# Designing a minibinder against elongation factor 1-beta

The target is elongation factor 1-beta from Thermoplasmatales.

Target sequence: MVQLRILPESVDVNLKDLRVAITASIEKLCTINEVKEEEIGFGLSALLFSVIVPDEEGKIDSVENAISSVKNVSQVDTRDVTLI

Starting binder sequence: NSIAQQSAKLLKRLRQLAKKSKQGRKLAKLLLELYERAAAQGPEAAEKAIPIVEYYIDIADRQNQ

Predicted structure:
């Protein structure tokens, strides 16, 4: 299981719309287990995606690249990689 | 003034981040917006925002090697 933290491009970005766009970009690459919002402060929140990625070389990179290409994404941080 | 020095150093780091890539420019804009919102609340809020901004800059630096 992989945890991905995604920052929007601005505090004004609608995180509901961003979630939809990210989901569309990666749903054929991995299984989305959970999506949460994490409050950072001062009006900014991040999206947390918990996904199951096949144990194949380069697959995590493909997911990261897809999310980074989505409009209104400023950072993708892959945090917790747990093989299931 | 320690806050003034920390703020100047932070802004320099954000400018450097913005020059590295298109993605870095997007992140720098977001983090500057965060800091400006905190600074508008007062010096204590600005002080709390600095380590938050630095945390995300550090992530970006690690990703760039």
């Amino acid at each position: 299981m992989v945890q991905l933290r995604i920052l929007p491009e601005s505090v004004d970005v609608n995180l509901k719309d961003l979630r939809v766009a990210i989901t569309a970009s990666i749903e054929k690459l991995c299984t989305i287990n959970e999506v949460k919002e994490e409050e950072i402060g001062f009006g900014l929140s991040a999206l947390l995606f918990s996904v199951i990625v096949p144990d194949e070389e380069g697959k995590i990179d493909s997911v990261e690249n897809a999310i980074s290409s989505v409009k209104n994404v400023s950072q993708v941080d892959t945090r917790d990689v747990t093989l299931i | 003034n320690s806050i003034a020095q920390q703020s100047a150093k932070l802004l320099k780091r954000l400018r450097q981040l913005a020059k590295k890539s298109k993605q870095g420019r997007k992140l720098a804009k977001l983090l500057l917006e965060l800091y400006e919102r905190a600074a508008a609340q007062g010096p204590e809020a600005a002080e709390k925002a600095i380590p938050i901004v630095e945390y995300y800059i550090d992530i970006a630096d690690r990703q760039n090697q």

Every structure and every change in binding described here is computed, not measured.

## Variant 1: glutamine 23 to tyrosine, alanine 38 to serine, alanine 49 to methionine, glutamine 63 to glutamate

Problem: In the starting binder, the first parent, Gln23 hydrogen-bonds to the target backbone at Val73 and Ser74, and Gln63 at Val76. Both alanines touch target Phe42. Is this variant predicted to bind better?

Solution: No, far worse. No reliable complex emerges. Disrupted backbone bonds or crowding at Phe42 could be responsible.

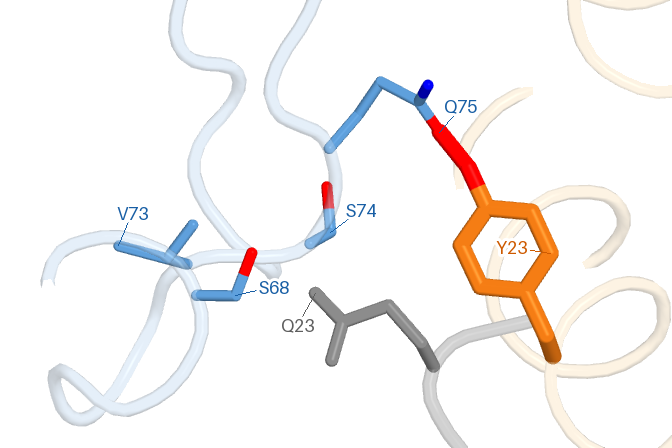
Glutamine 23 to tyrosine near target Val73 and Ser74, with the old side chain gray, the new one orange and target residues blue. Only one of the repeated predictions is pictured each time, with dashes for its possible hydrogen bonds; the text counts only contacts that most of the models share.

## Variant 2: glutamate 33 to glutamine, tyrosine 56 to phenylalanine

Problem: Binder Glu33 hydrogen-bonds to target Ser10 and the Val11 backbone, close to Asp12. Binder Tyr56 rests on target Leu7 and Ile40. Should these mutations raise or lower binding?

Solution: Raise it, the prediction says, and this becomes the parent. Gln33 keeps the Val11 bond and adds one to Asp12, plausibly replacing repulsion between acids with attraction. Phe56 preserves the packing, suggesting that the hydroxyl is dispensable.

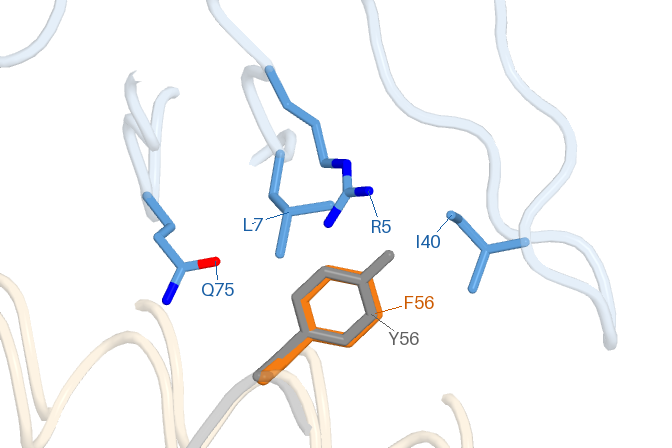
Tyrosine 56 to phenylalanine beside target Leu7 and Ile40.

## Variant 3: leucine 34 to serine, alanine 45 to proline, phenylalanine 56 to glycine, alanine 60 to valine

Problem: Binder Leu34 and Ala45 meet target Phe42, Phe56 covers target Leu7 and Ile40, and Ala60 grazes target Gln75. How does affinity change?

Solution: Predicted affinity falls sharply, and the binder's placement is uncertain. Serine and glycine remove hydrophobic surface, while proline and glycine may destabilize helix 3.

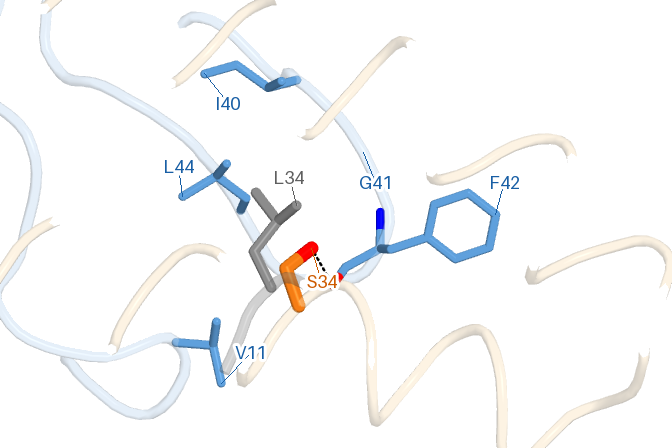
Leucine 34 to serine near target Phe42 and Leu44.

## Variant 4: lysine 26 to glutamine, leucine 27 to arginine, arginine 37 to glutamine

Problem: Along binder helix 2, Lys26 touches target Glu9 and Ser74, Leu27 touches target Ser74 and Gln75, and Arg37 lies against target Val11 and Phe42. Does the variant stick better?

Solution: No, modelled binding is much worse, with no dependable arrangement to inspect. Arginine may fit poorly at 27, and Gln37 may lack the old side chain's reach.

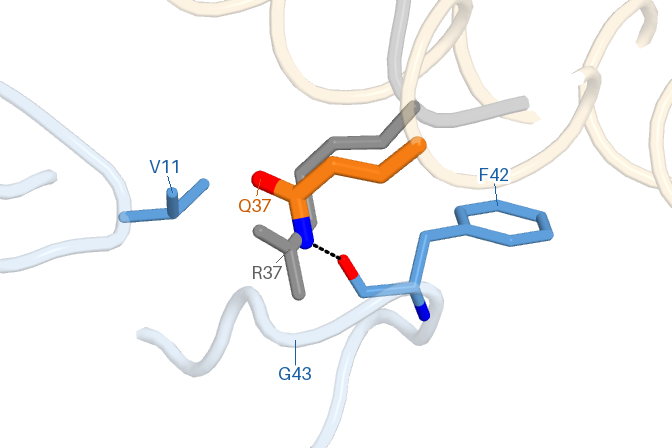
Arginine 37 to glutamine near target Val11 and Phe42.

## Variant 5: leucine 30 to valine, alanine 38 to glutamate

Problem: Binder Leu30 nestles among target Leu7, Glu9, Ser10 and Leu44, while binder Ala38 touches target Phe42. How is the interaction altered?

Solution: It is greatly diminished in the prediction. The shorter Val30 misses Leu7. Glu38 still meets Phe42, but binder Arg37 and Gln41 no longer pack there, suggesting that both hydrophobic patches suffer.

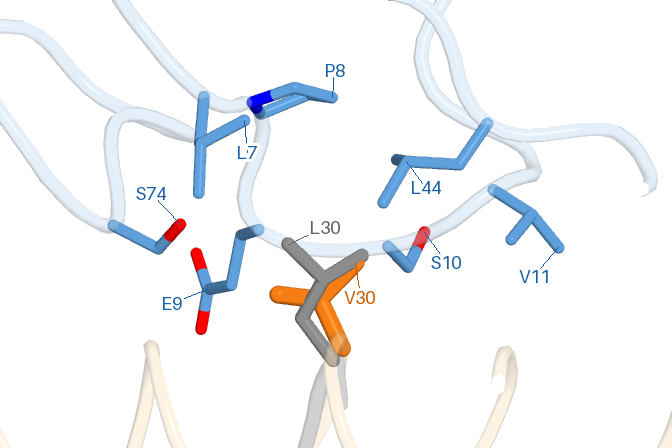
Leucine 30 to valine among target Leu7, Glu9, Ser10 and Leu44.

## Variant 6: alanine 45 to valine, phenylalanine 56 to leucine

Problem: On binder helix 3, Ala45 contacts target Phe42, and Phe56 spans target Leu7 and Ile40. Is this the better binder?

Solution: No, it is predicted to be far worse. Leu56 reaches Leu7 but not Ile40, and binder Tyr55 loses its hydrogen bond to target Arg5. Val45 still touches Phe42, though binder Gln41 no longer does. The missing ring or added bulk at 45 may be to blame.

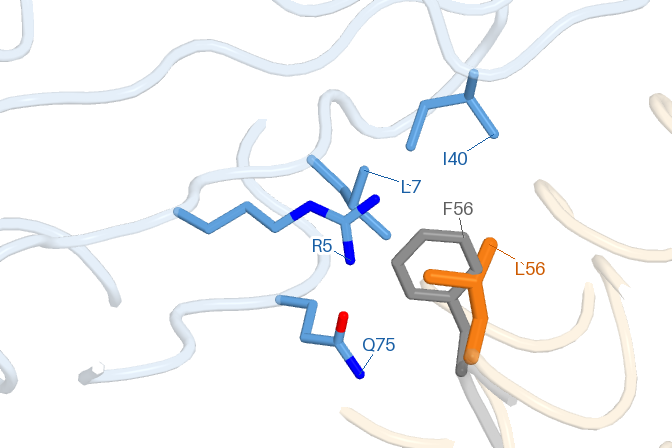
Phenylalanine 56 to leucine beside target Leu7 and Ile40.

## Variant 7: glutamine 6 to arginine, leucine 34 to valine, alanine 45 to glycine

Problem: Binder Gln6, in helix 1, has no lasting target contact. Leu34 touches target Phe42 and Leu44, and binder Ala45 also meets Phe42. Would binding rise or fall?

Solution: It is expected to rise, making this the new parent. Val34 keeps both partners, Gly45 only brushes Phe42, and Arg6 stays unengaged. Binder Ile52 now reaches Phe42, so the smaller residues may let that ring settle between the helices.

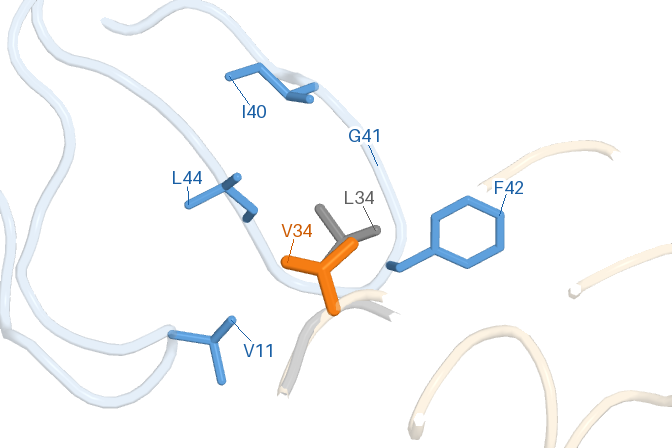
Leucine 34 to valine beside target Phe42 and Leu44.

## Variant 8: glutamine 23 to threonine, lysine 26 to tyrosine, leucine 30 to tyrosine, tyrosine 55 to glutamine

Problem: Binder Gln23 bonds to the target's Val73 and Ser74 backbone. Binder Lys26 and Leu30 touch target Glu9, and Tyr55 bonds to target Arg5. What happens to affinity?

Solution: Computed affinity drops steeply. Tyr26 retains Glu9, and Tyr30 adds bonds to the target backbone at Gly43 and Ser45. However, Thr23 and Gln55 lose their predecessors' hydrogen bonds, which may outweigh those gains.

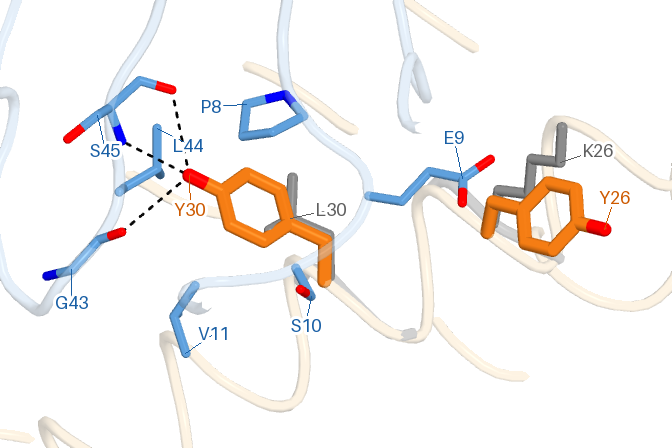
Leucine 30 and lysine 26 to tyrosine near target Glu9, Gly43 and Ser45.

## Variant 9: glutamine 16 to arginine, lysine 29 to arginine

Problem: Neither binder Gln16, in helix 1, nor Lys29, in helix 2, contacts the target consistently. Do arginines make the binder stick better?

Solution: No, predicted binding stays roughly where it was, and the parent is kept. Neither arginine engages the target, which fits the result.

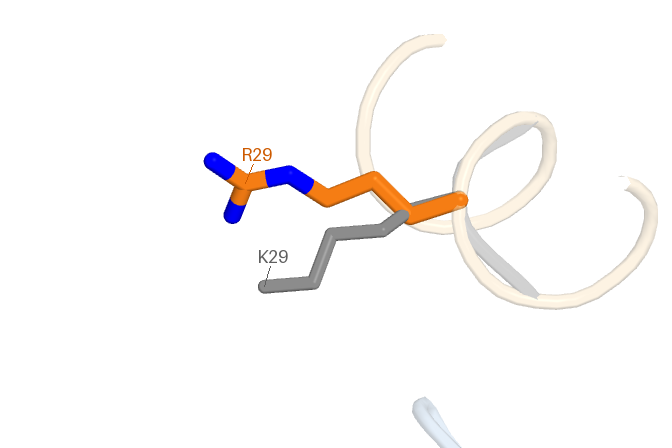
Lysine 29 to arginine, with no target residue near enough to draw.

## Variant 10: tyrosine 55 to arginine, isoleucine 59 to arginine

Problem: Binder Tyr55 hydrogen-bonds to target Arg5, and binder Ile59 lies on target Gln75 and Asp77. How do these mutations alter the interaction?

Solution: The modelled interaction is strongly diminished. Arg59 forms a salt bridge with Asp77, but both new arginines sit near Arg5. Repulsion between positive charges probably costs more than the bridge returns.

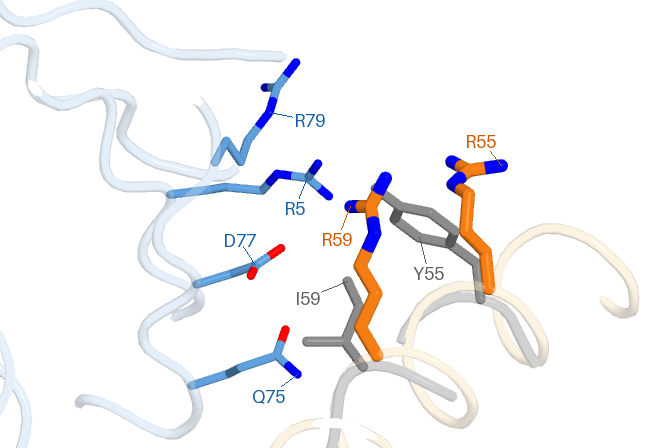
Isoleucine 59 and tyrosine 55 to arginine near target Arg5 and Asp77.

## Variant 11: glutamine 33 to tryptophan, alanine 38 to tyrosine, tyrosine 55 to aspartate

Problem: In the binder, Gln33 bonds to target Val11 and Asp12, Ala38 touches target Phe42, and Tyr55 bonds to target Arg5. Is the variant predicted to beat its parent?

Solution: No, it is predicted to bind far worse. Asp55 pairs with Arg5, and both new rings reach Phe42. Yet position 33 loses its hydrogen bonds and binder Val34 loses its packing, so the rings may hold the surfaces apart.

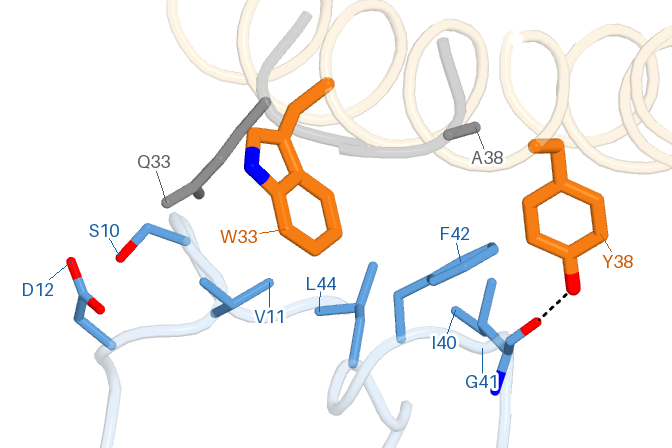
Glutamine 33 to tryptophan and alanine 38 to tyrosine near target Val11, Ile40 and Phe42.

## Variant 12: leucine 27 to glutamine, glutamine 41 to arginine, isoleucine 52 to leucine, glutamine 63 to serine

Problem: Binder Leu27 rests on target Ser74 and Gln75. Binder Gln41 and Ile52 touch target Phe42, and Gln63 bonds to the target's Val76 backbone. Should binding go up or down?

Solution: Far down, according to the prediction. Arg41 and Leu52 retain Phe42. Gln27 bonds to the Ser74 backbone but leaves Gln75, and Ser63 loses the Val76 bond. A looser hold on this strand is a plausible cause.

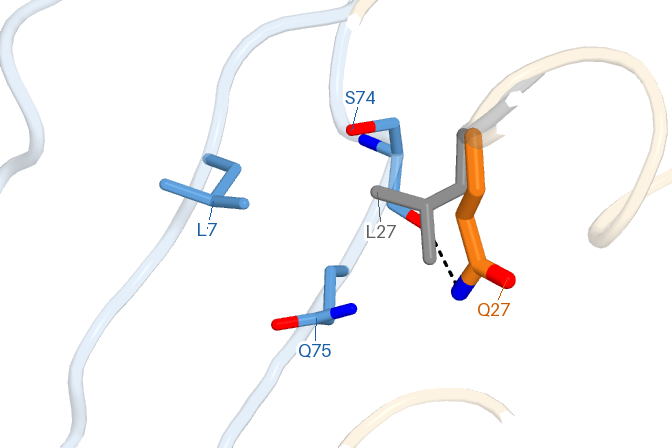
Leucine 27 to glutamine beside target Ser74 and Gln75.

## Variant 13: glutamine 23 to methionine, leucine 30 to tryptophan

Problem: Binder Gln23 bonds to the target's Val73 and Ser74 backbone, while binder Leu30 contacts target Leu7 and Leu44. How does affinity respond?

Solution: It is predicted to fall a long way. Methionine cannot supply those hydrogen bonds. Trp30 gains target Pro8 and Ile40 but loses Leu44, and its bulk may explain why binder Gln33 releases target Asp12.

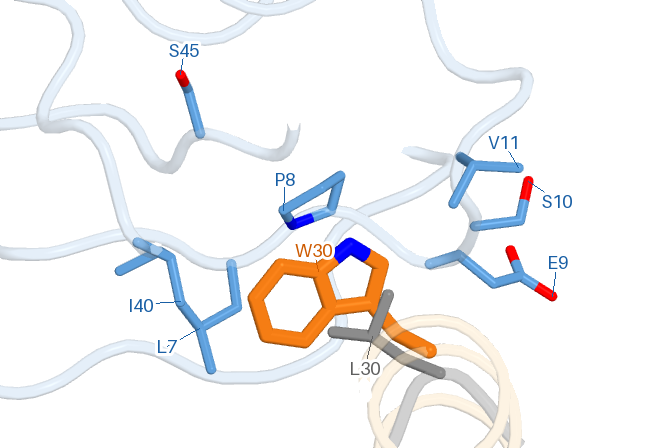
Leucine 30 to tryptophan near target Leu7, Pro8 and Ile40.

## Variant 14: leucine 30 to tyrosine, arginine 37 to tyrosine, alanine 38 to valine, glycine 45 to valine

Problem: Binder Leu30 meets target Leu7 and Leu44. Binder Arg37 and Ala38 touch target Phe42, which Gly45 only skims. Does this variant hold on better?

Solution: No, computed binding is much poorer, and no trustworthy docking is found. The added rings and branches may overfill the interface.

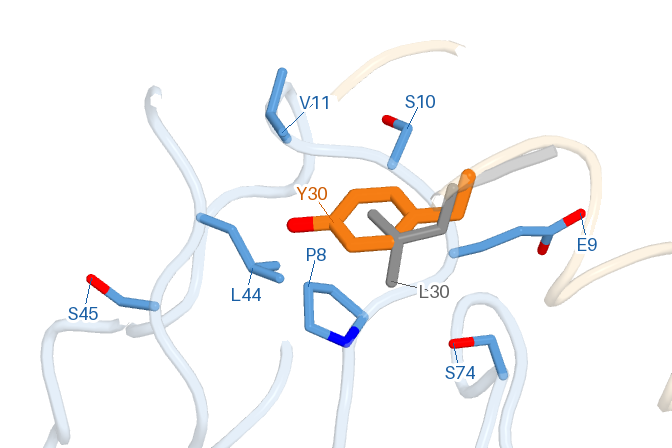
Leucine 30 to tyrosine, overlaid on the parent's pose, near target Glu9, Ser10 and Leu44.

## Variant 15: valine 34 to tyrosine, arginine 37 to tryptophan

Problem: Binder Val34 contacts target Phe42 and Leu44. Binder Arg37 touches target Val11 and bonds to the Phe42 backbone. What becomes of the interaction?

Solution: It is predicted to weaken greatly. Both rings touch Phe42, but binder Ala49 and Ile52 lose it, and Trp37 gives up Val11 and the backbone bond. The rings probably displace Phe42 from its seat.

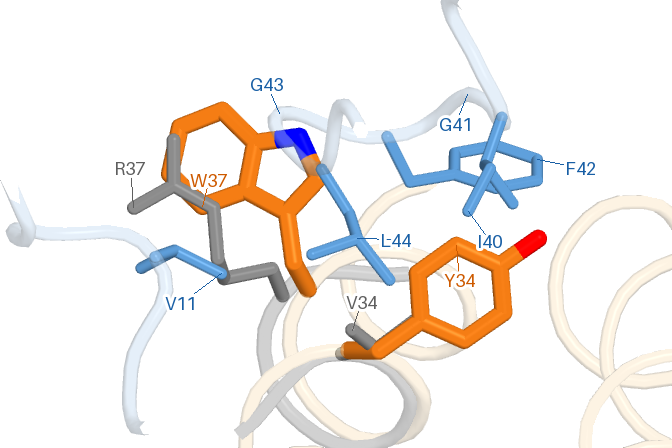
Valine 34 to tyrosine and arginine 37 to tryptophan around target Phe42.

## Variant 16: leucine 30 to asparagine, glutamine 33 to arginine

Problem: Binder Leu30 lies against target Leu7 and Leu44, and binder Gln33 bonds to target Val11 and Asp12. Is better binding predicted?

Solution: No, far worse, and the complex cannot be placed with confidence. Polar asparagine likely suits the leucines poorly, and any attraction between Arg33 and Asp12 appears insufficient to compensate.

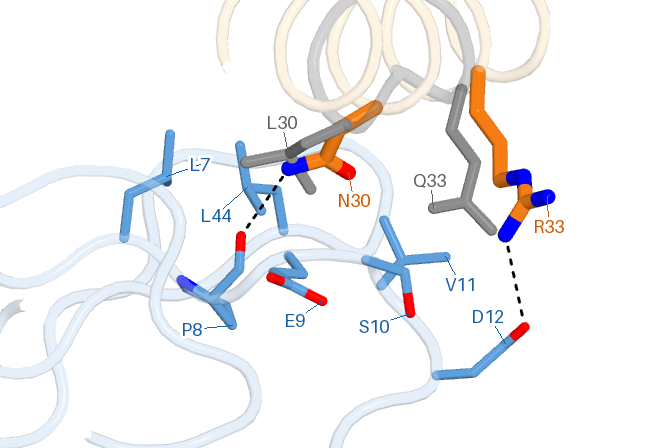
Leucine 30 to asparagine and glutamine 33 to arginine near target Leu7, Asp12 and Leu44.

## Variant 17: valine 34 to leucine, tyrosine 55 to glutamate

Problem: Binder Val34 touches target Phe42 and Leu44, and binder Tyr55 bonds to target Arg5. Would these mutations raise or lower binding?

Solution: Lower it, by the prediction. Leu34 keeps both partners, but binder Ile52 loses Phe42, supporting the idea that valine makes room. Glu55 scarcely reaches Arg5 despite their opposite charges, so either mutation may contribute.

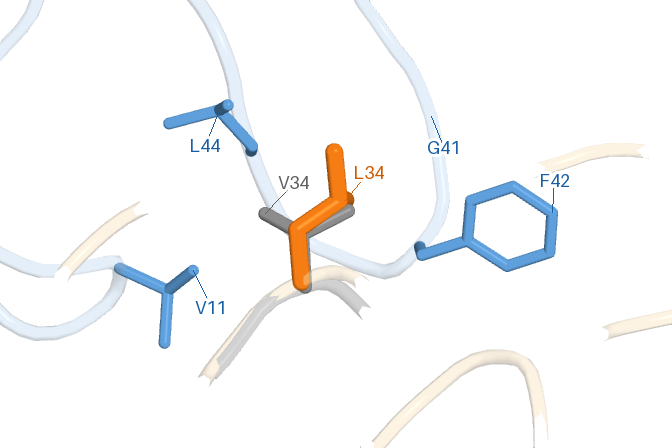
Valine 34 to leucine beside target Phe42 and Leu44.

## Variant 18: arginine 37 to glutamate, isoleucine 52 to methionine, phenylalanine 56 to tryptophan

Problem: Binder Arg37 and Ile52 flank target Phe42, while binder Phe56 covers target Leu7 and Ile40. How is affinity affected?

Solution: Modelled affinity is much lower. Trp56 keeps that packing and adds target Arg5, but Met52 trades Phe42 for Ile40, Glu37 makes only glancing contact, and binder Gln33 loses its hydrogen bonds. The grip on both target loops seems to loosen.

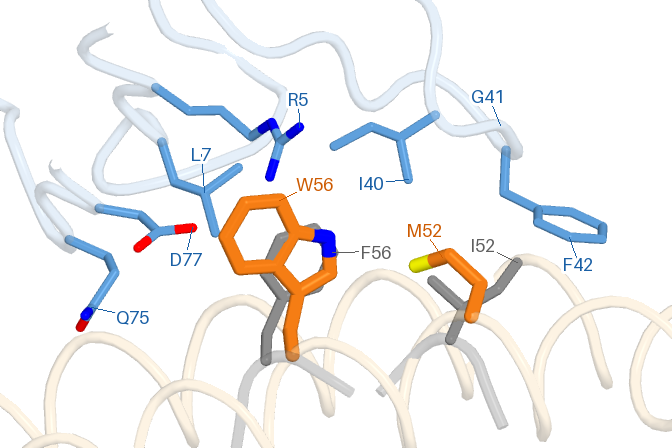
Phenylalanine 56 to tryptophan and isoleucine 52 to methionine near target Arg5, Leu7, Ile40 and Phe42.

## Variant 19: asparagine 1 to serine, lysine 9 to arginine, glutamine 16 to arginine, lysine 29 to arginine

Problem: These binder residues, at the chain's start and in helices 1 and 2, make no persistent target contact. Does the variant stick better?

Solution: Yes, predicted binding improves, and the mutations are kept. None of the new residues engages the target steadily, so their contacts do not explain the gain. Variant 9 tested 16 and 29 to little effect, which points to position 1, position 9 or the combination.

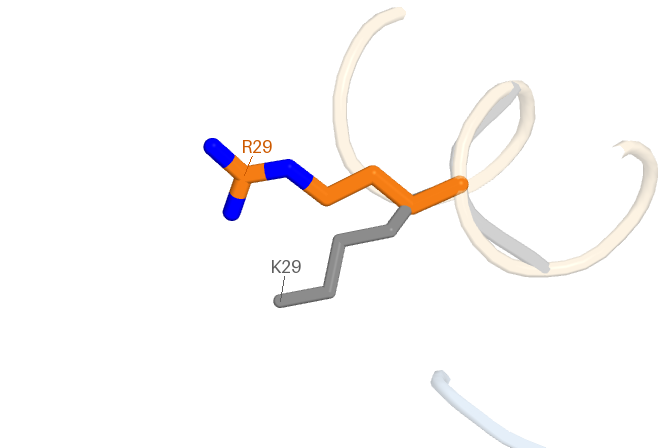
Lysine 29 to arginine, with no target residue within drawing range.

## The resulting design

Variant 19 is the best design overall and also carries the mutations of variants 2 and 7. It is predicted to bind far better than the start, with a confidently modelled interface.

Final binder sequence: SSIAQRSARLLKRLRRLAKKSKQGRKLARLLLQVYERAAAQGPEGAEKAIPIVEYFIDIADRQNQ

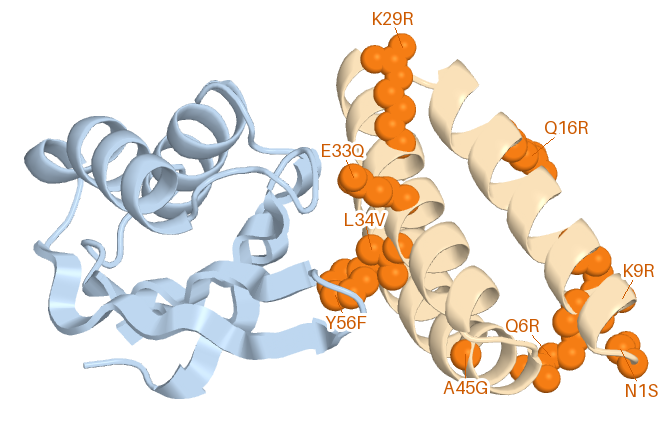
The final complex, with the target pale blue, the binder pale orange and side chains that differ from the start as orange spheres.

## What this target wants from a binder

Because the mutations come in groups, preferences at single positions are inferences.

The predictions favor an uncrowded cradle for target Phe42, built from binder Val34, Arg37, Ala38, Gln41, Lys48, Ala49 and Ile52, with small residues at 34, 38 and 45. Beside it, they favor leucine at binder position 30, reaching target Leu7 and Leu44, and phenylalanine at 56, spanning target Leu7 and Ile40.

Around this hydrophobic center, they favor neutral hydrogen-bonding groups: binder Gln33 for target Val11 and Asp12, binder Tyr55 for target Arg5, and binder Gln23 and Gln63 for the target backbone at Val73, Ser74 and Val76. Binder Leu27 and Ile59 add nonpolar packing along that strand, and binder Arg62 forms a salt bridge with target Asp77.

The predictions disfavor variants with large rings at binder positions 30, 33, 34, 37 or 38, shorter side chains at 30 or 56, positive charges near target Arg5, or lost backbone hydrogen bonds. A new contact seldom appears to pay when it costs established ones.